Side-chain replacements in a minibinder against a Nudix hydrolase domain-containing protein

The target is a Nudix hydrolase domain-containing protein from saccharomyceta.

Target sequence: MSLSLAKVVKTEPLPEAEAAWTKLVKSTYTDPKGRSRTWEHAERRTRPKGSDVDGVGILAILEKSTGPEVLLQKQFRPPLDKIVIEVPAGLIDAGETAEEAAVRELKEETGYVGTVSETSPVMFNDPGFCNTNLRMIHVVVDLSLPENQPDGLKPELEENEFIETFSVPLSTFYAECKRLEGEGYAIDARVEELSRLGHQPRPASGVKITMKR

Starting binder sequence: GVFDFDPSKLEGMSPQDFQLAWFLLKVLYRYMSREELEKILEFAKENASDEKVKEFQAAIDKYDEEQKKK

Co-folded model of the target and the binder:
């Protein structure tokens, strides 16, 4: 099944009574001058009770014999009407830690089994527009395990999930993201930032500049 | 190294971008050269909190221990 068949055919206002996943709310707040103001924003309806976090993003590096590769996914995202390049990701279930969600989502979406190595602080996606957030989780994948070899991968995608998993060598990651963007894919902000960390621009004059923050 | 990092890319980042970048560096250190790791550590000593410097130094120490086992 090709992801390129997916497209948005209609967009219309969403009545509140039909909204199953997202709610639009208005907060009344006191600004720094003491004035009463309002702010409209979006929230997920799915954040588990007692949790401060909606979901996780997963950084998994495959240590192949040809070199390390980062695990990525293609998924059609109706809000953008585009196929988006993302890391594996998912929402945290009720009663689940972010670390547990990361291991579960990685296995469900890709079939890979891994162990958590590093958890980020909570990161906010677009706080002027919404309160949605995530933690980035580094999950170590041991390719020597039978369950992580090609014939051992047992992903458990749901009927309505259309996710294409692939990996990109770290050495060519920035260039590959630029190539994909040129082909019409949208690049997720975390993926773009990760790819930029490995790209070293040529110095214009060769002068090395020491900087303070 | 495989990843070819330039510390100047940390300049001017928003707090959210820097937080993600720091998380990524703690994961990616093993794919960098020792020279790159030293440059990042020097940048962190001049520009980041003592806590972040300790975190990155611990990653370098782990890197060095892994190299001794080869």
């Amino acid at each position: 099944m090709s992801l390129s068949l997916a497209k948005v055919v209609k967009t219309e206002p969403l009545p509140e009574a039909e909204a199953a996943w997202t709610k639009l709310v208005k907060s009344t707040y006191t600004d720094p001058k003491g004035r009463s103001r309002t702010w409209e924003h979006a929230e997920r309806r799915t954040r588990p009770k007692g949790s401060d976090v909606d979901g996780v993003g997963i950084l998994a590096i495959l240590e192949k014999s040809t070199g390390p590769e980062v695990l990525l996914q293609k998924q059609f995202r109706p809000p953008l009407d585009k196929i988006v390049i993302e890391v594996p990701a998912g929402l945290i279930d009720a009663g689940e830690t972010a670390e547990e969600a990361a291991v579960r989502e990685l296995k469900e979406e890709t079939g890979y089994v891994g162990t958590v190595s590093e958890t980020s602080p909570v990161m906010f996606n677009d706080p002027g527009f919404c309160n949605t957030n995530l933690r980035m989780i580094h999950v170590v994948v041991d390719l020597s395990l039978p369950e992580n070899q090609p014939d051992g991968l047992k992903p458990e995608l749901e009927e309505n999930e259309f996710i294409e998993t692939f990996s990109v060598p770290l050495s060519t990651f920035y260039a590959e993201c630029k190539r994909l963007e040129g082909e019409g894919y949208a690049i997720d902000a975390r993926v773009e930032e990760l790819s930029r960390l490995g790209h070293q621009p040529r110095p214009a004059s060769g002068v090395k500049i020491t900087m303070k923050r | 190294g495989v990843f070819d990092f330039d510390p100047s890319k940390l300049e001017g980042m928003s707090p959210q971008d820097f937080q993600l970048a720091w998380f990524l560096l703690k994961v990616l250190y093993r794919y960098m050269s020792r020279e790159e790791l030293e440059k990042i550590l020097e940048f962190a000593k001049e520009n980041a909190s003592d806590e972040k410097v300790k975190e990155f130094q611990a990653a370098i120490d782990k890197y060095d221990e892994e190299q001794k086992k080869k």

All structures and binding effects described here are computed predictions, not experimental measurements.

1. With threonine in place of Asp17 in the binder's first helix, the predicted effect is neutral. Asp17 lies near the like-charged Glu193 of the target, which threonine only grazes. Any relief of repulsion may be offset by the loss of the hydrogen bond from the binder's Ala21 backbone to Glu193. The starting design remains the reference, the best design so far, on which each new variant is built and against which it is judged.

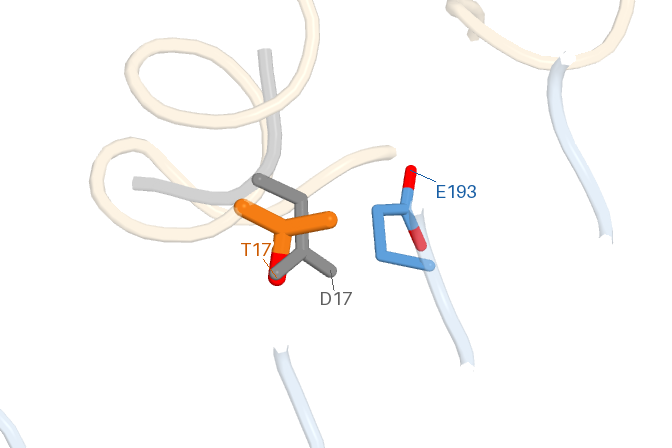
Threonine in place of Asp17 near target Glu193, with the old side chain gray, the new one orange and target residues blue. Dashes in these pictures mark polar contacts in a single prediction; the text counts only contacts that most of the models share.

2. Tyrosine in place of Leu24, in the same helix, has a strongly positive predicted effect. Leucine packs against the target's Leu194 and Leu197. Tyrosine keeps these partners, reaches Leu59 and donates a hydrogen bond to the backbone of Arg190, so it appears to fill a hydrophobic site while anchoring its polar tip. The binder's Val2, Phe3 and Val27 also gain packing. This variant becomes the reference.

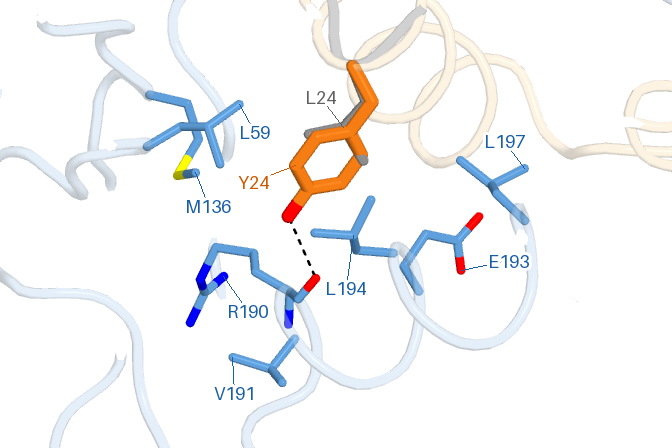
Tyrosine in place of Leu24, among target Leu59, Arg190, Leu194 and Leu197.

3. For leucine in place of Phe23 together with threonine in place of Val27, the predicted effect is strongly negative, and the binder can no longer be placed reliably. In the reference, these first-helix residues both lie against the target's Leu59, Glu118 and His138, and Phe23 extends to Ser120, Met136 and Ile137. A smaller side chain at 23 and a more polar one at 27 plausibly weaken this shared patch, though their contributions cannot be separated.

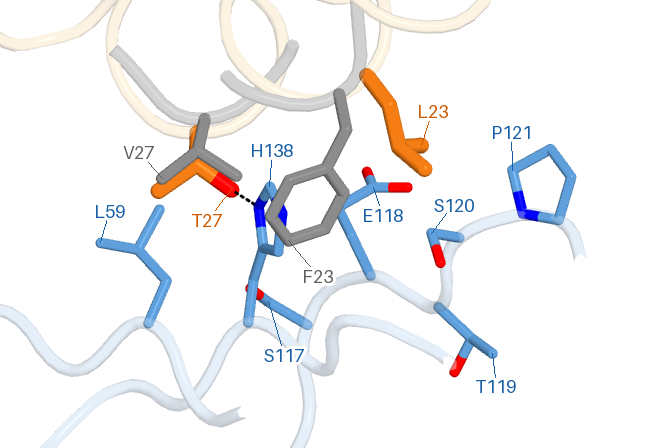
Leucine in place of Phe23 and threonine in place of Val27, by target Leu59, Glu118 and His138.

4. Glutamate in place of Phe3, with glutamine in place of Asp50, gives a large negative predicted effect. From the binder's N-terminal loop, Phe3 covers the target's Leu170, Leu194, Leu197 and Gly198. Glutamate holds no stable contact, the binder shifts, and its Val2 loses its packing. Position 50, in the third helix, has no lasting contact in either form, so a charge unsuited to the leucine surface is the likelier cause.

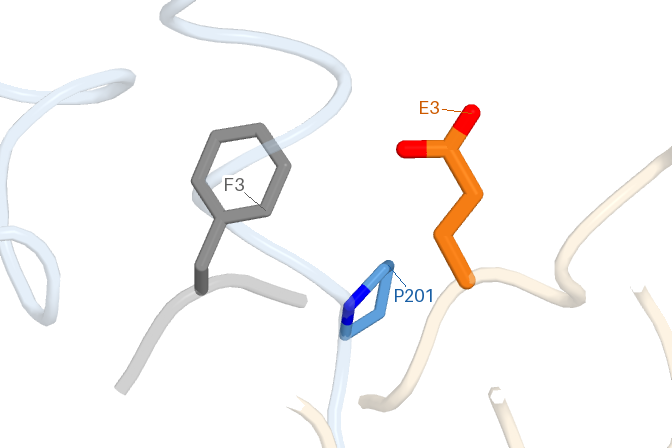
Glutamate in place of Phe3 near target Pro201, with the old binder laid onto the new pose.

5. The predicted effect of histidine in place of Pro15 and threonine in place of Tyr31, both in the first helix, is strongly negative. No dependable binding arrangement emerges. Pro15 has no stable target contact, whereas Tyr31 rests on the target's Ile61, Glu63, Pro68 and Leu170 and hydrogen-bonds to Glu63. Threonine is probably too short to do this, although the replacement at 15 may also contribute.

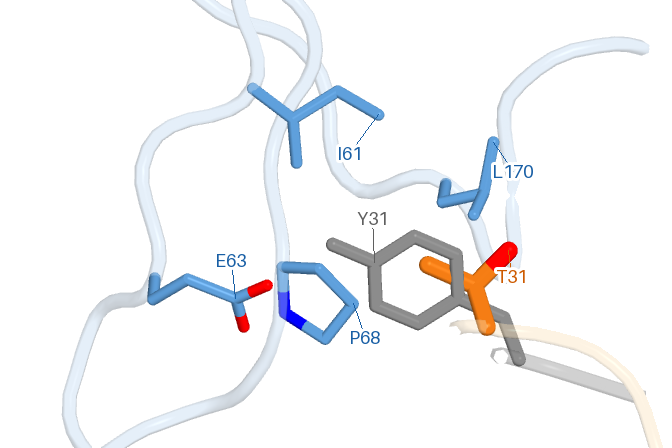
Threonine in place of Tyr31 by target Ile61, Glu63, Pro68 and Leu170, with the variant laid onto the earlier design's pose.

6. Lysine in place of Glu11 has an essentially neutral predicted effect. Neither side chain at this binder loop position engages the target steadily, which may explain why charge reversal is tolerated. The binder's Val2 loses contact with target Leu170 at no evident cost, and the reference is unchanged.

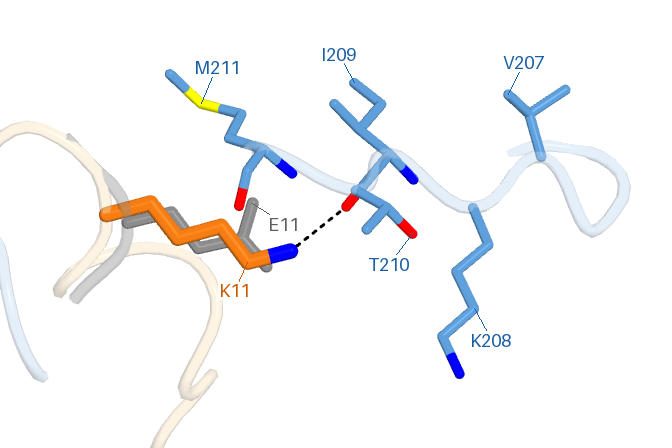
Lysine in place of Glu11, with target Val207 through Met211.

7. With valine in place of Ala21, the predicted effect is negative. Alanine packs from the first helix onto the target's Leu197, yet the larger valine hardly meets it, suggesting that a branched side chain fits poorly here. The binder's Phe3 leaves target Leu194, and its Gln16 loses a hydrogen bond to the Phe124 backbone. New hydrogen bonds to the target's Ser171 and Gln200 do not appear to compensate.

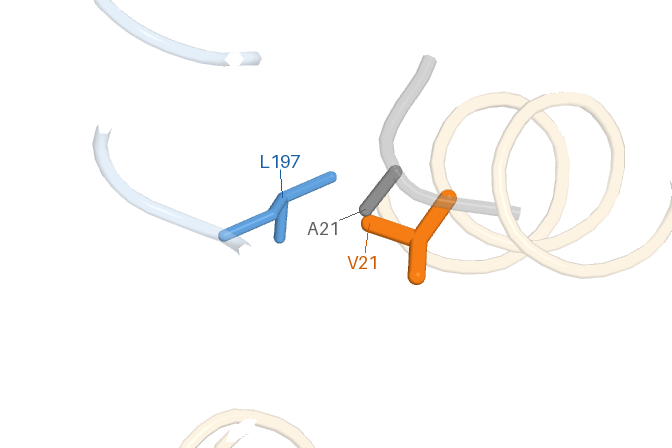
Valine in place of Ala21, beside target Leu197.

8. Aspartate in place of Glu11 and tyrosine in place of Lys26 together have a strongly negative predicted effect. Position 11 still lacks a stable contact. Lys26, in the first helix, forms a salt bridge with the target's Glu118, against which tyrosine merely packs, and the binder's Gln16 again loses its hydrogen bond. Since position 11 tolerates lysine, the missing charge pair is the more probable cause, though it is not isolated.

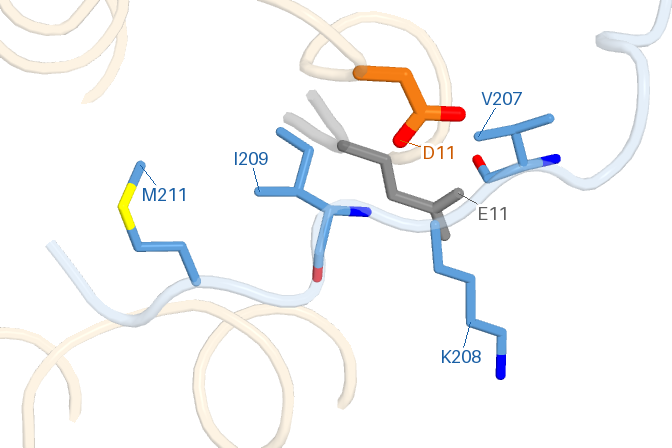
Aspartate in place of Glu11, with target Val207, Lys208, Ile209 and Met211.

9. Serine in place of Tyr24 produces a large negative predicted effect. It scarcely reaches the target's Leu194 and Leu197, and both the Leu59 contact and the hydrogen bond to Arg190 disappear. The binder's Val2 and Phe3 give up the packing they gained with tyrosine. A hydroxyl group thus seems of little use without the ring that fills the site and positions it.

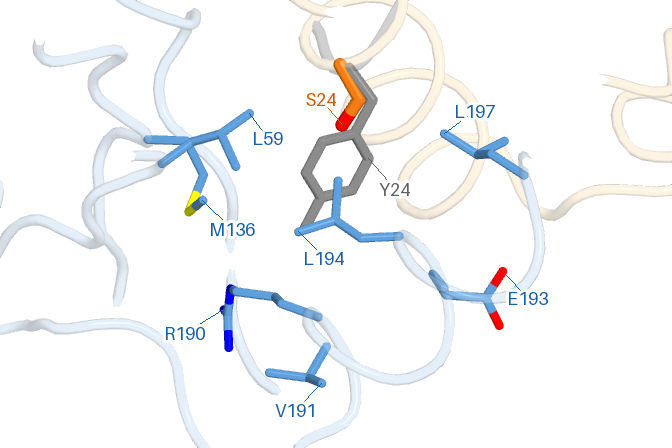
Serine in place of Tyr24, among target Leu59, Arg190, Leu194 and Leu197.

10. For methionine in place of Leu10 with tryptophan in place of Phe18, the predicted effect is strongly negative. Neither the loop position 10 nor the helical position 18 contacts the target steadily, before or after, so direct contacts do not explain the result. The effect may be indirect: the binder's Phe3 loses target Leu194, and its Phe5 and Ala21 lose Leu197, although its Tyr24 and Leu28 gain packing.

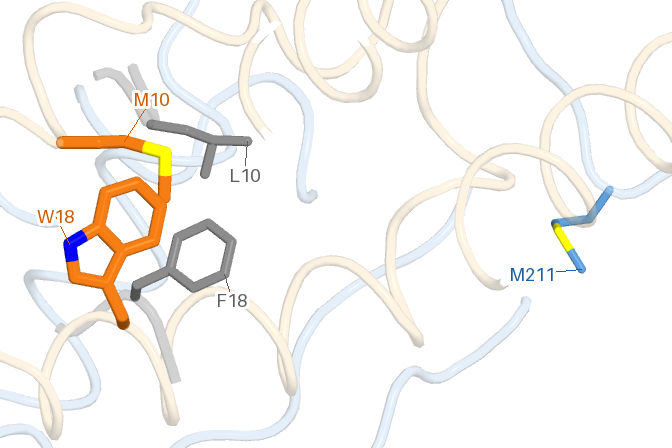
Methionine in place of Leu10 and tryptophan in place of Phe18, with target Met211.

11. Phenylalanine in place of Glu11 has a negative predicted effect. Unlike the charged residues at this position, it packs on Ile209 and Met211 near the target's C-terminus. The binder's Asp6 gains a backbone hydrogen bond to target Leu197, but its Val2 leaves Leu170 and Ser171. The new hydrophobic contact may come at the price of drawing the loop out of position.

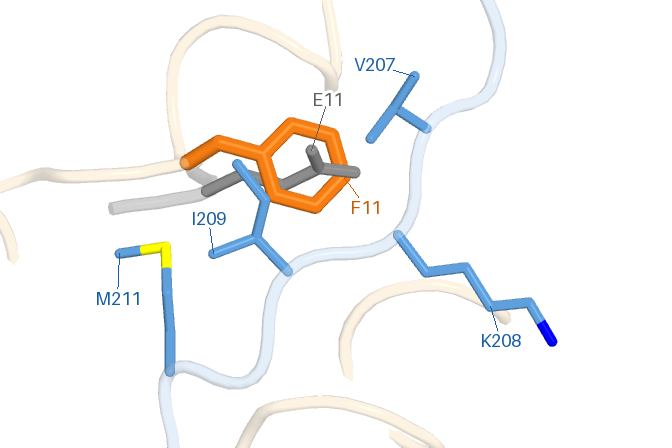
Phenylalanine in place of Glu11, by target Ile209 and Met211.

12. When arginine stands in place of Gln19 and isoleucine in place of Val27, the predicted effect is strongly negative. Gln19, in the first helix, packs on the target's Pro121, which arginine only brushes. Isoleucine retains valine's partners, Leu59, Glu118 and His138, while the binder's Phe3 loses target Leu194. Poorer packing at 19 or crowding at 27 could be responsible, but these modest contact changes do not readily account for so large an effect.

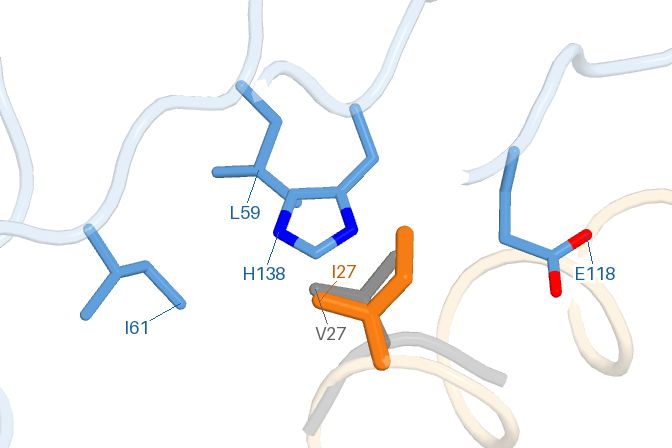
Isoleucine in place of Val27, by target Leu59, Ile61, Glu118 and His138.

13. Tyrosine in place of Phe3, combined with serine in place of Asp50, gives a negative predicted effect. The ring still covers the target's Leu170, Leu197 and Gly198, but packing on Leu194 gives way to hydrogen bonds with the backbone of Leu194 and Gly198. Position 50 remains without stable contact. Although some contacts form elsewhere, the binder's Leu20, Ala21 and Phe23 each lose packing, so accommodating the hydroxyl may unsettle the first helix.

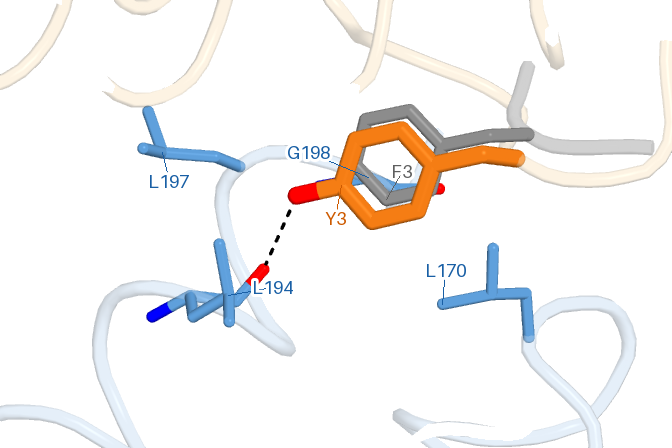
Tyrosine in place of Phe3, among target Leu170, Leu194, Leu197 and Gly198.

14. The predicted effect of leucine in place of Phe3 and phenylalanine in place of Gly12 is strongly negative. Leucine keeps only the target's Gly198, leaving Leu170, Leu194 and Leu197, which suggests that hydrophobicity without the ring's breadth is insufficient. Position 12 has no steady contact either way, but removing a glycine could alter the loop. The binder's Lys9 also approaches the like-charged Arg196 of the target.

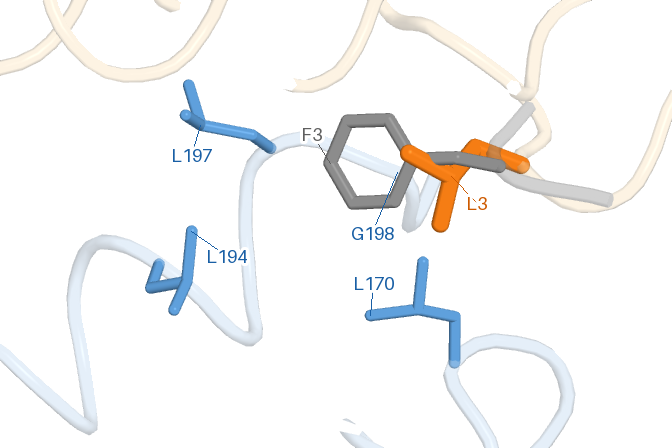
Leucine in place of Phe3, among target Leu170, Leu194, Leu197 and Gly198.

15. With valine in place of Phe5 and aspartate in place of Gln19, the predicted effect is positive. Both smaller residues keep their partners, the target's Leu197 for loop position 5 and Pro121 for position 19. The binder's Gln16 gains packing on target Met123, and its Leu28 on Ile61. Reduced bulk may let the helix settle more closely, though neither replacement can be credited alone. Both are carried into the new reference.

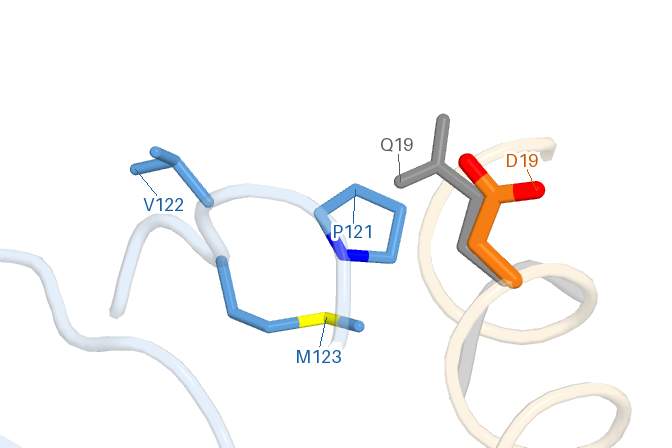
Aspartate in place of Gln19, by target Pro121, Val122 and Met123.

16. Serine in place of Lys9 has a strongly negative predicted effect. Lysine reaches from the binder's loop to hydrogen-bond with the backbone of target His199, whereas serine just skims Leu197. The binder's Gln16 also loses its hold on target Met123 and Phe124. The long side chain may act as a tether that helps position the start of the helix.

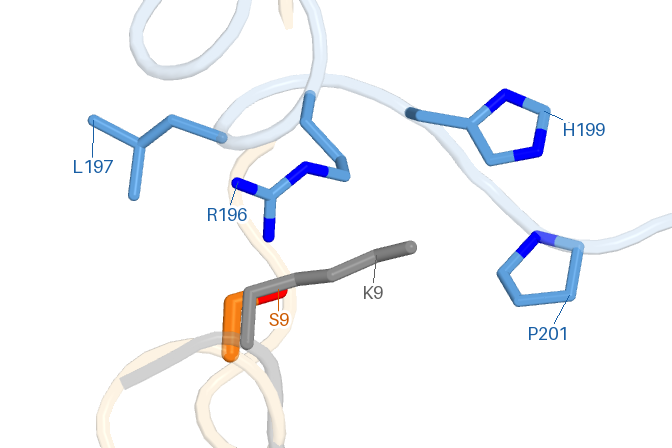
Serine in place of Lys9, near target Arg196, Leu197 and His199.

17. Valine in place of Ala21, now in the reference carrying Val5 and Asp19, again has a negative predicted effect. Alanine's packing on target Leu197 dwindles to a marginal contact, its backbone hydrogen bond to Glu193 is lost, and the binder's Gln16 leaves Met123 and Phe124. The same outcome in both backgrounds supports a preference for a small residue here.

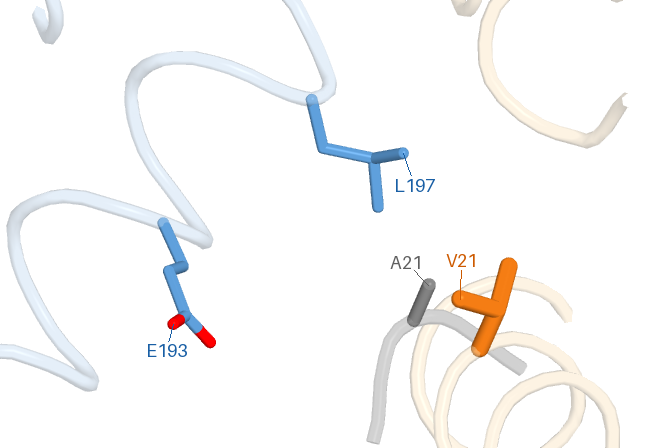
Valine in place of Ala21, beside target Glu193 and Leu197.

The best design overall is variant 15, which carries valine in place of Phe5, aspartate in place of Gln19 and tyrosine in place of Leu24. Its interface is modelled with confidence, and its predicted advantage over the starting design is large.

Final binder sequence: GVFDVDPSKLEGMSPQDFDLAWFYLKVLYRYMSREELEKILEFAKENASDEKVKEFQAAIDKYDEEQKKK

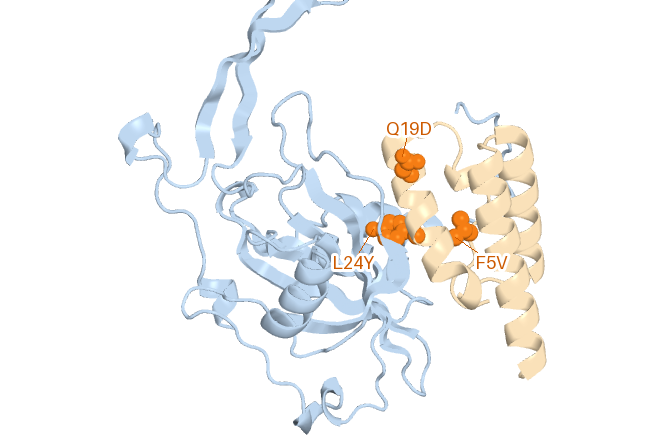
The final complex, with the target pale blue, the binder pale orange and the side chains that differ from the start as orange spheres.

Against this target, the predictions favor a helix and adjoining loop that lay aromatic side chains over a largely hydrophobic surface. The clearest preference is for tyrosine at binder position 24, packing among the target's Leu59, Leu194 and Leu197 and hydrogen-bonding to the Arg190 backbone. Single replacements also support a long hydrogen-bond donor, lysine, at binder position 9 and a small residue, alanine, at 21.

Paired replacements point, less certainly, to keeping the binder's Phe3 on the target's leucine patch, Phe23 and Val27 against Leu59 and His138, Tyr31 beside Glu63, and a positive charge at 26 opposite Glu118. The compact Val5 and Asp19 are favored as a pair.

The predictions disfavor shrinking the binder's aromatic anchors or Lys9, adding charge or a hydroxyl at position 3, and adding bulk at 11 or 21. Extra contacts do not ensure a gain, and even binder positions with no steady target contact, such as 10 and 18, cannot be assumed free to change.